# Side-chain preferences of an antibody Fv modelled against a NIPSNAP family protein

A β-strand leucine, touched by both chains of the starting antibody Fv, marked the site studied on the NIPSNAP family protein of Nocardia cyriacigeorgica. All structures and binding outcomes described here were computed rather than measured.

Target sequence: MRIYQLRMYTLATWDALERYRSVHYLRHLTSFPAFDIGLHGLWAEDSDVPRLYALLSYPAHADPADVAARYLASPELRSDMEGFDTADILEVTATQLTPAPGSPML

Starting design: VH: QVQLVQSGAEVKKPGASVKVSCKGSGYTEFFLGNHWVRQAPGQRLEWIGEIDLITGEPKYNQKFKGRVTLTVDISASTAYMELSSLRSEDTAVYYCARRRVIFITYIWGQGTLVTVSS VL: DVVMTQSPLSLPVTPGEPASISCRSSQSLPEKQSRYLFNWYLQKPGQSPQLLIYGVSNRASGVPDRFSGSGSGTDFTLKISRVEAEDVGVYYCMQRLGGAQTFGQGTKVEIK

Structure prediction before any mutation:
Amino acid sequence: MRIYQLRMYTLATWDALERYRSVHYLRHLTSFPAFDIGLHGLWAEDSDVPRLYALLSYPAHADPADVAARYLASPELRSDMEGFDTADILEVTATQLTPAPGSPML
Amino acid sequence: QVQLVQSGAEVKKPGASVKVSCKGSGYTEFFLGNHWVRQAPGQRLEWIGEIDLITGEPKYNQKFKGRVTLTVDISASTAYMELSSLRSEDTAVYYCARRRVIFITYIWGQGTLVTVSS
Amino acid sequence: DVVMTQSPLSLPVTPGEPASISCRSSQSLPEKQSRYLFNWYLQKPGQSPQLLIYGVSNRASGVPDRFSGSGSGTDFTLKISRVEAEDVGVYYCMQRLGGAQTFGQGTKVEIK
């Protein structure tokens, strides 16, 4: 059973959110599998605030912090984020989730 | 737990250069940017610049343009600030500060006193 | 460049009395994003600056509830409802519109 994590990113502007979700976050579709990170969904919040939610998963026995540290130190992350000003990422939160019995995502 | 540890105090002559290091401990912490701020005796905090810890791209306060270079060794969790053509008015405590990925909070180093004496 | 102007620059206080520090930005900070762009710091003598209030009005971890922040646009205020001896130091406002950090001049709070 994998460890799930819901991430919320608050961006400085709607333009930054569009670039992040449509360019930079999509590059993770190629890079995340090398780190056994699952990307299960990516949503913009339907509100006046430019927020992006991503549902991630990690191997059952992994420490997500250790997996993220390997990714953070990797050329894949640098390549994924090339051209994006990370000062436009105003806030990131992460919530660990456990599948409920009968969840279609286990 | 994350700590930022800066290199030790330096005494320099006018015209020299200084390179201050800022090393993160806390293996699992993630940071977006490493900022450098200085404070001359009795003066306000003054932002020098930032280096993006993900992309490696620096930003500089225009006041220091051409005299400051920011670099990072991501694998060593160490950021560097090099200030050249030192003047007596560059005498200050130089701080690094890093913004955590998950929260809008900053962790500050202990400061590095750089003294430029004629 | 954004200029941050604090008032007063020196604030002698008696313990138990309230204190108020104003900070004015030369450019308006977007209201919906002010919660991320504007902070207050306290620098106690001989120490690194420490985060006091983030996002205009949110107390950092471990900051007593006698500290409060408010404001929007160009005008921001830090209030201390009952000053204690441990509150002495220099208070700085800071903004980071566009990523660059700009600090106010500092307000030195001292007893008496």

Residues were numbered sequentially along each chain, without an antibody numbering scheme. That leucine, target Leu90, lay against heavy-chain Arg99 and light-chain Tyr36, while CDR-H2 covered target Leu77, Met81, Asp85 and Thr86. Each variant was built from and compared with the running best, initially the starting design.

(1) Our calculations indicated that heavy-chain F30I + heavy-chain D52N + light-chain L97Y disfavored complex formation. Heavy-chain Phe30 (CDR-H1) had rested on target Ala68 and Leu72. Heavy-chain Asp52 (CDR-H2) had hydrogen-bonded to target Thr86, despite the like charge of nearby Asp85, and light-chain Leu97 (CDR-L3) had made no consistent contact. The variant could not be placed reliably on the target, so no single replacement could be blamed. It was set aside.

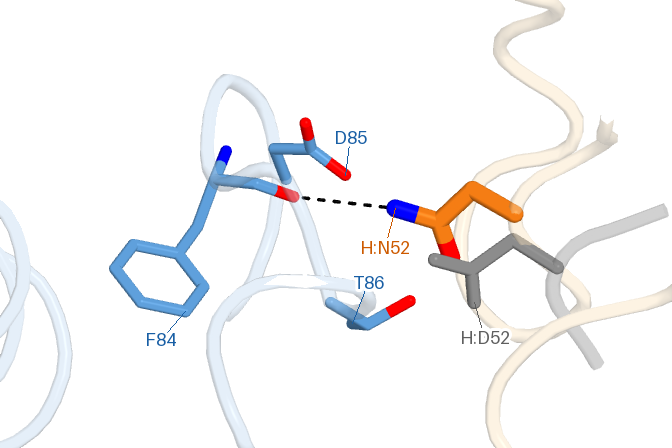
Heavy-chain D52N, with the old side chain in gray, the new one in orange, and target Phe84, Asp85 and Thr86 in blue. Only one of the repeated predictions is pictured each time, with dashes for its possible hydrogen bonds; the description keeps to bonds found in a majority of the models.

(2) Within the binder, heavy-chain I102L did not appreciably alter predicted affinity. In CDR-H3, isoleucine had only grazed target Val92, whereas leucine settled against it. This modest hydrophobic contact apparently added little, and isoleucine stayed.

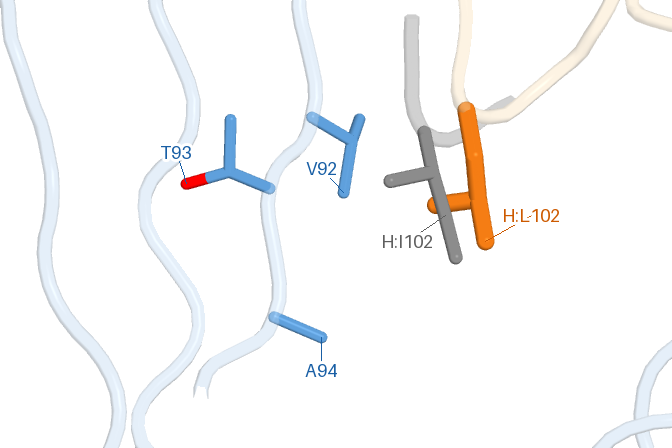
Heavy-chain I102L beside target Val92, Thr93 and Ala94.

(3) Given heavy-chain F30M + heavy-chain R99L + light-chain R35H, binding was expected to be greatly diminished. Heavy-chain Arg99 (CDR-H3) had hydrogen-bonded to the backbone of target Ile89 and Leu90, which a leucine side chain cannot do. Heavy-chain Phe30 had met target Ala68 and Leu72, and light-chain Arg35 (CDR-L1) had brushed target Glu91. Losing the hydrogen bonds was a plausible cause, but the replacements came together and yielded no dependable structure. None was kept.

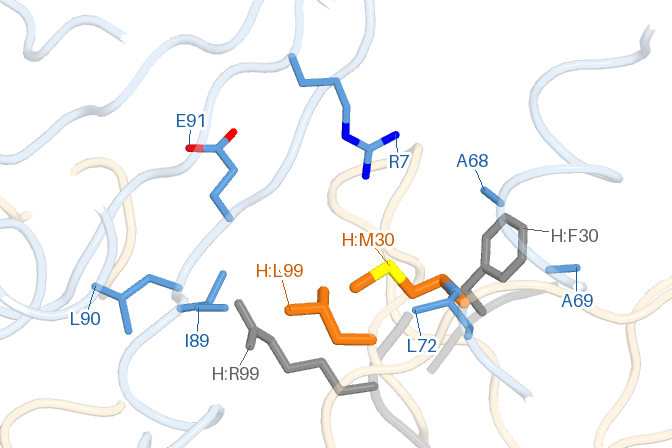
Heavy-chain F30M + R99L with target Ala68, Leu72, Ile89 and Leu90.

(4) When light-chain K32W was introduced into the running best, predicted binding improved greatly. The CDR-L1 lysine had formed a salt bridge with target Asp48; tryptophan instead lay across Val49 and Pro50 in a target loop. Covering these nonpolar residues with a broad ring was probably worth more than the ion pair. Heavy-chain Arg99 also moved a hydrogen bond from the backbone of target Leu90 to that of Thr86. This variant became the running best.

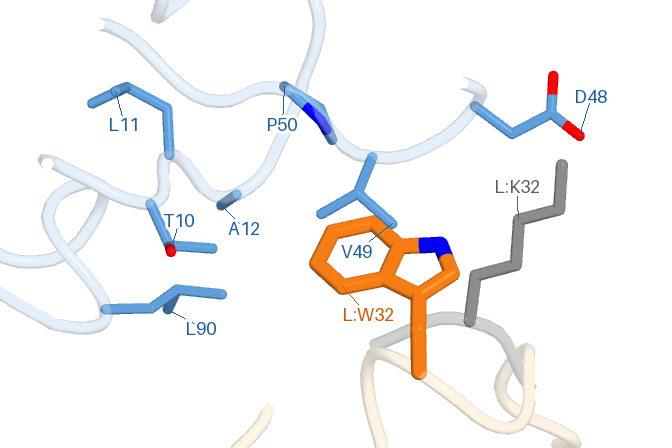
Light-chain K32W beside target Asp48, Val49 and Pro50.

(5) The heavy-chain F30M variant and the running best were predicted to bind about equally. Methionine met target Leu72 as phenylalanine had, suggesting that this helical contact needed no aromatic ring. A backbone hydrogen bond from heavy-chain Thr55 to target Arg78 appeared without evident benefit, and the replacement was not retained.

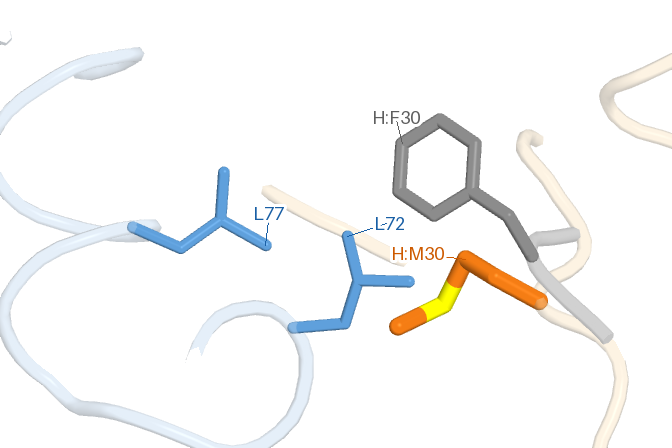
Heavy-chain F30M near target Leu72 and Leu77.

(6) Heavy-chain I102F, placed in the running best, seemed favorable to modelled binding. Isoleucine had scarcely reached target Glu91 and Val92, whereas phenylalanine pressed against Arg7, Val92 and Thr93. The larger, flatter side chain presumably covered strand surface that neither isoleucine nor leucine had spanned. Heavy-chain Arg99 gained packing against target Leu90 and lost its bond to the Thr86 backbone. The replacement was carried forward.

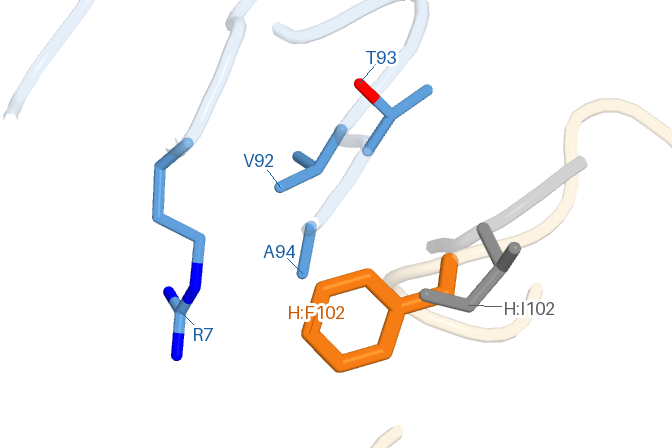
Heavy-chain I102F with target Arg7, Val92, Thr93 and Ala94.

(7) Calculations indicated that heavy-chain L32H + heavy-chain I104N + light-chain W32E strongly disfavored complex formation. In CDR-H1, histidine hydrogen-bonded to target Thr86, which leucine had only skimmed, but in CDR-H3 asparagine lost isoleucine's contact with target Glu91. Glutamate still met target Val49 but gave up tryptophan's contacts with Pro50 and Leu90, and may have been repelled by Asp48. Heavy-chain Arg99 also stopped packing against target Leu90, and light-chain Gln33 lost its hydrogen bond to the target Ala12 backbone. These losses probably outweighed the new bonds, although the individual effects were inseparable. The variant was dropped.

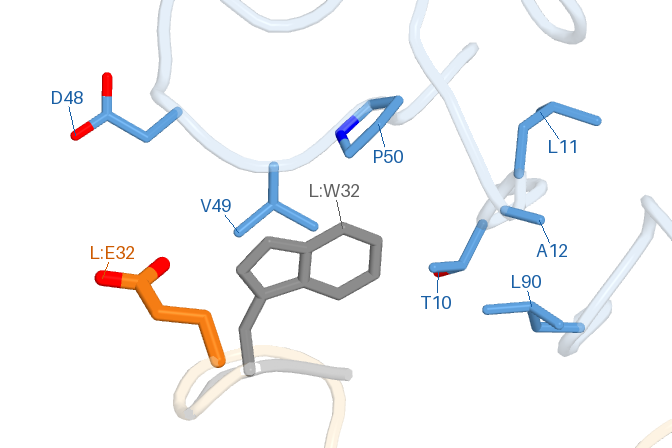
Light-chain W32E beside target Asp48, Val49, Pro50 and Leu90.

(8) The light-chain W32Y replacement left predicted affinity about the same. Tyrosine preserved the packing against target Val49 and Pro50, lost that against Leu90, and hydrogen-bonded to the Ala12 backbone. Either aromatic ring therefore appeared to suit this loop. Tryptophan was kept.

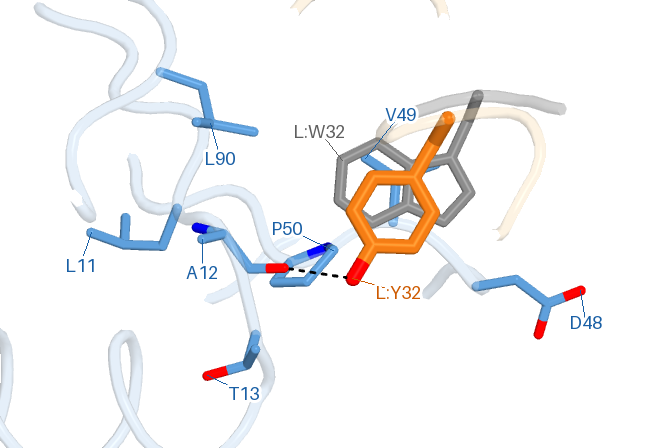
Light-chain W32Y near target Ala12, Val49 and Pro50.

(9) Given heavy-chain F30T + heavy-chain F103G + light-chain Y36L, binding was expected to improve. Heavy-chain Thr30 kept contact with target Leu72 but not Ala69. Heavy-chain Phe103 had lacked a stable contact, whereas glycine formed a backbone-to-backbone hydrogen bond with target Val92, perhaps because its flexibility let CDR-H3 approach the strand. Light-chain Leu36 (CDR-L1) gave up tyrosine's hydrogen bonds to target Arg51 and Glu91 but still lay against Thr10, Leu90 and Glu91. Light-chain Trp32 exchanged target Leu90 for Thr10, while light-chain Leu37 and Arg96 engaged that leucine through packing and a hydrogen bond to its backbone, respectively. No replacement could be credited alone, and all three entered the running best.

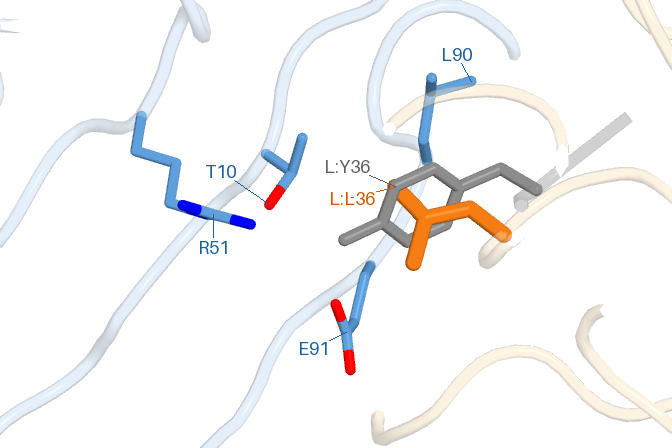
Light-chain Y36L with target Thr10, Arg51, Leu90 and Glu91.

(10) When light-chain G99S was introduced, predicted binding was essentially unchanged. Like glycine, serine at this CDR-L3 position only grazed target Ala87. Light-chain Arg96 moved its hydrogen bond from the backbone of target Leu90 to that of Ala87, apparently an even exchange. Glycine remained.

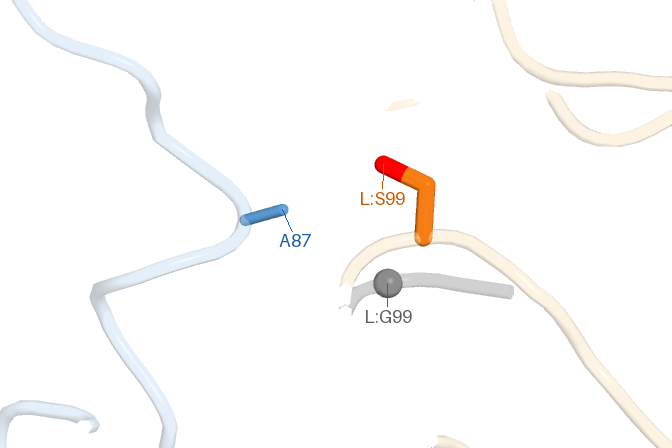
Light-chain G99S beside target Ala87.

(11) Set against the running best, the heavy-chain F102N variant was computed to bind about as well. The ring's packing against target Arg7, Val92 and Ala94 disappeared, and asparagine took over the backbone pairing with Val92 from heavy-chain Gly103. Heavy-chain Thr30 gained a hydrogen bond to the target Leu72 backbone, and heavy-chain Arg99 switched from the backbone of target Leu90 to that of Thr86. This rearrangement may have offset the lost packing. Phenylalanine was retained.

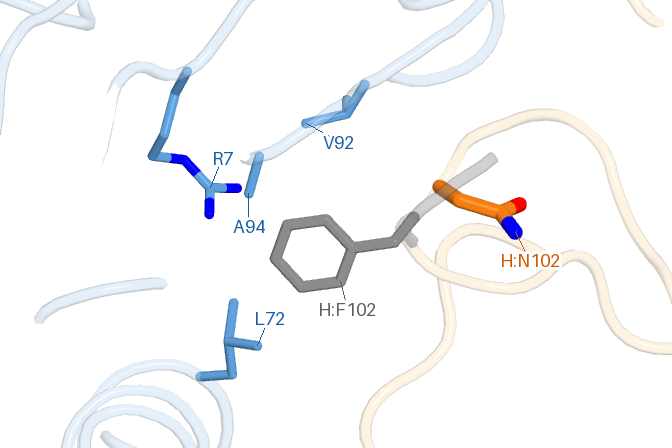
Heavy-chain F102N with target Arg7, Leu72, Val92 and Ala94.

(12) Heavy-chain I54L appeared unfavorable to modelled binding. The CDR-H2 isoleucine had fitted against Leu77, Met81 and Thr86 on the target's helical surface, and leucine lost the Met81 contact. Because these side chains are isomers, the result suggested that the position of the branch mattered. Isoleucine stayed.

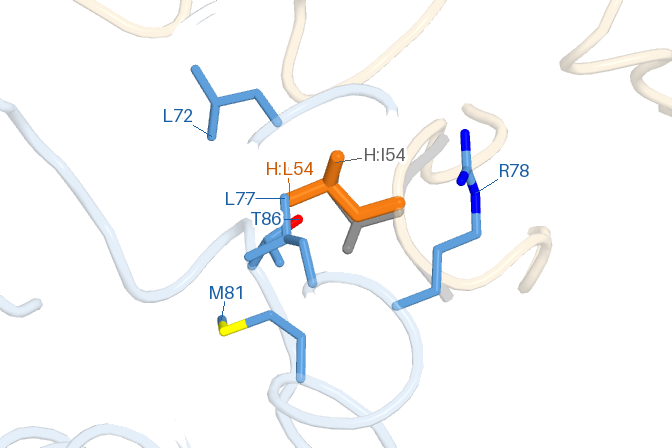
Heavy-chain I54L among target Leu77, Met81 and Thr86.

(13) Our calculations indicated that light-chain G99T was roughly neutral toward complex formation. Threonine, like glycine, made only glancing contact with target Ala87, and light-chain Arg96 again traded the backbone of target Leu90 for that of Ala87. The running best was unchanged.

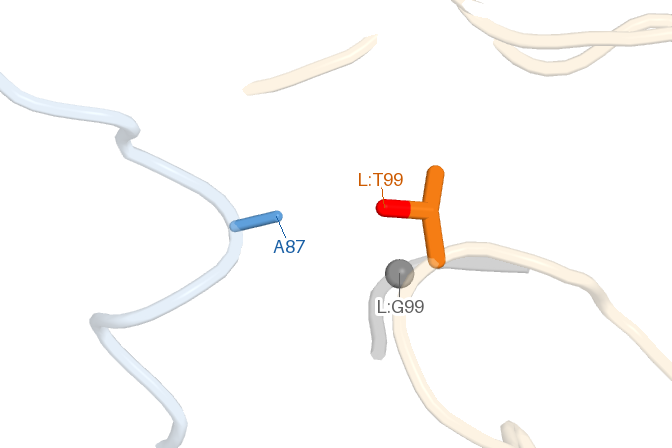
Light-chain G99T near target Ala87.

(14) Within the binder, light-chain G99Y made little difference to predicted affinity. Unlike glycine, tyrosine rested against target Ala87 and hydrogen-bonded to Asp85 and Asp88. However, light-chain Leu37 and Arg96 both released target Leu90, the arginine turning to the Ala87 backbone. Gains and losses may have cancelled, and glycine was kept.

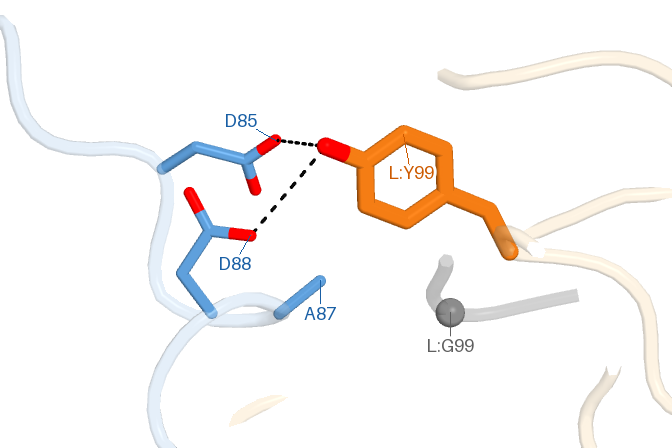
Light-chain G99Y with target Asp85, Ala87 and Asp88.

(15) Given heavy-chain L32N, binding was expected to be diminished. Leucine had leaned on target Thr86, whereas asparagine merely brushed Thr86 and Ile89. Heavy-chain Gly103 lost its backbone pairing with target Val92, and heavy-chain Ile74, in the framework, left target Arg78, although the heavy-chain Thr55 backbone gained a bond to that arginine. Leucine's nonpolar bulk may have helped seat the surrounding loops, and it was retained.

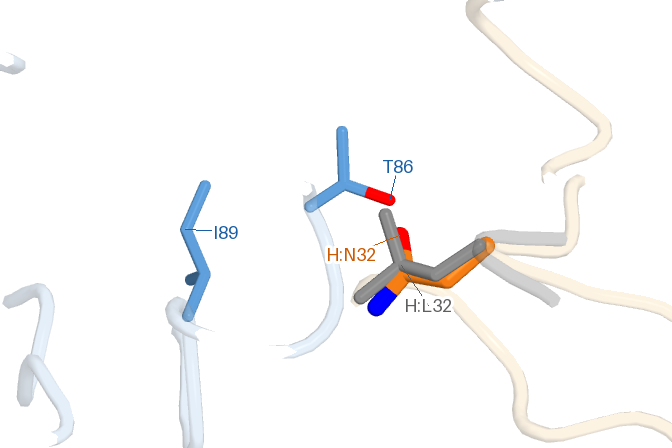
Heavy-chain L32N beside target Thr86 and Ile89.

The best design overall was variant 9, which carried heavy-chain F30T + I102F + F103G and light-chain K32W + Y36L. Its interface was modelled with confidence, and it was predicted to bind far better than the start.

Final design: VH: QVQLVQSGAEVKKPGASVKVSCKGSGYTETFLGNHWVRQAPGQRLEWIGEIDLITGEPKYNQKFKGRVTLTVDISASTAYMELSSLRSEDTAVYYCARRRVFGITYIWGQGTLVTVSS VL: DVVMTQSPLSLPVTPGEPASISCRSSQSLPEWQSRLLFNWYLQKPGQSPQLLIYGVSNRASGVPDRFSGSGSGTDFTLKISRVEAEDVGVYYCMQRLGGAQTFGQGTKVEIK

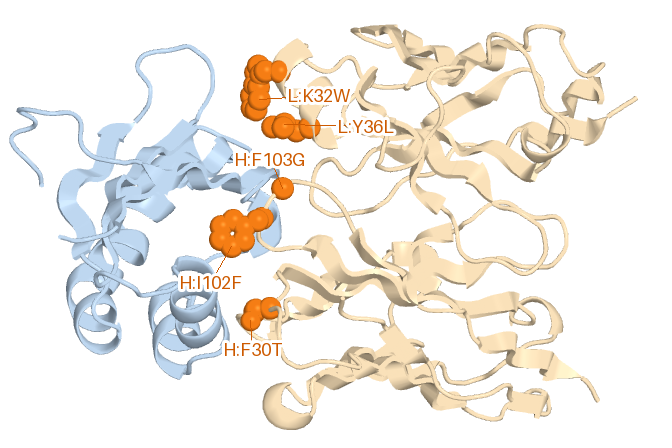
The final complex, with the target in pale blue, the binder in pale orange, and side chains that differ from the start as orange spheres.

Taken together, the predictions most clearly favored an aromatic residue, tryptophan or tyrosine, at light-chain position 32 over target Val49 and Pro50. Along the target strand from Leu90 to Ala94, they favored close packing and backbone hydrogen bonds. Phenylalanine surpassed isoleucine at heavy-chain position 102, although asparagine matched it in a later background. Heavy-chain Thr30 and Gly103 and light-chain Leu36 were favored as a group. Heavy-chain Arg99 and Ile104 held the same strand, and heavy-chain Asp52 bonded to target Thr86, but these were replaced only in combinations, all unfavorable. On the target's helical surface, the predictions preferred nonpolar heavy-chain Ile54 and Leu32, while light-chain position 99 tolerated every residue tried. They argued against lysine, and possibly glutamate, at light-chain position 32, leucine at heavy-chain position 54, and asparagine at heavy-chain position 32.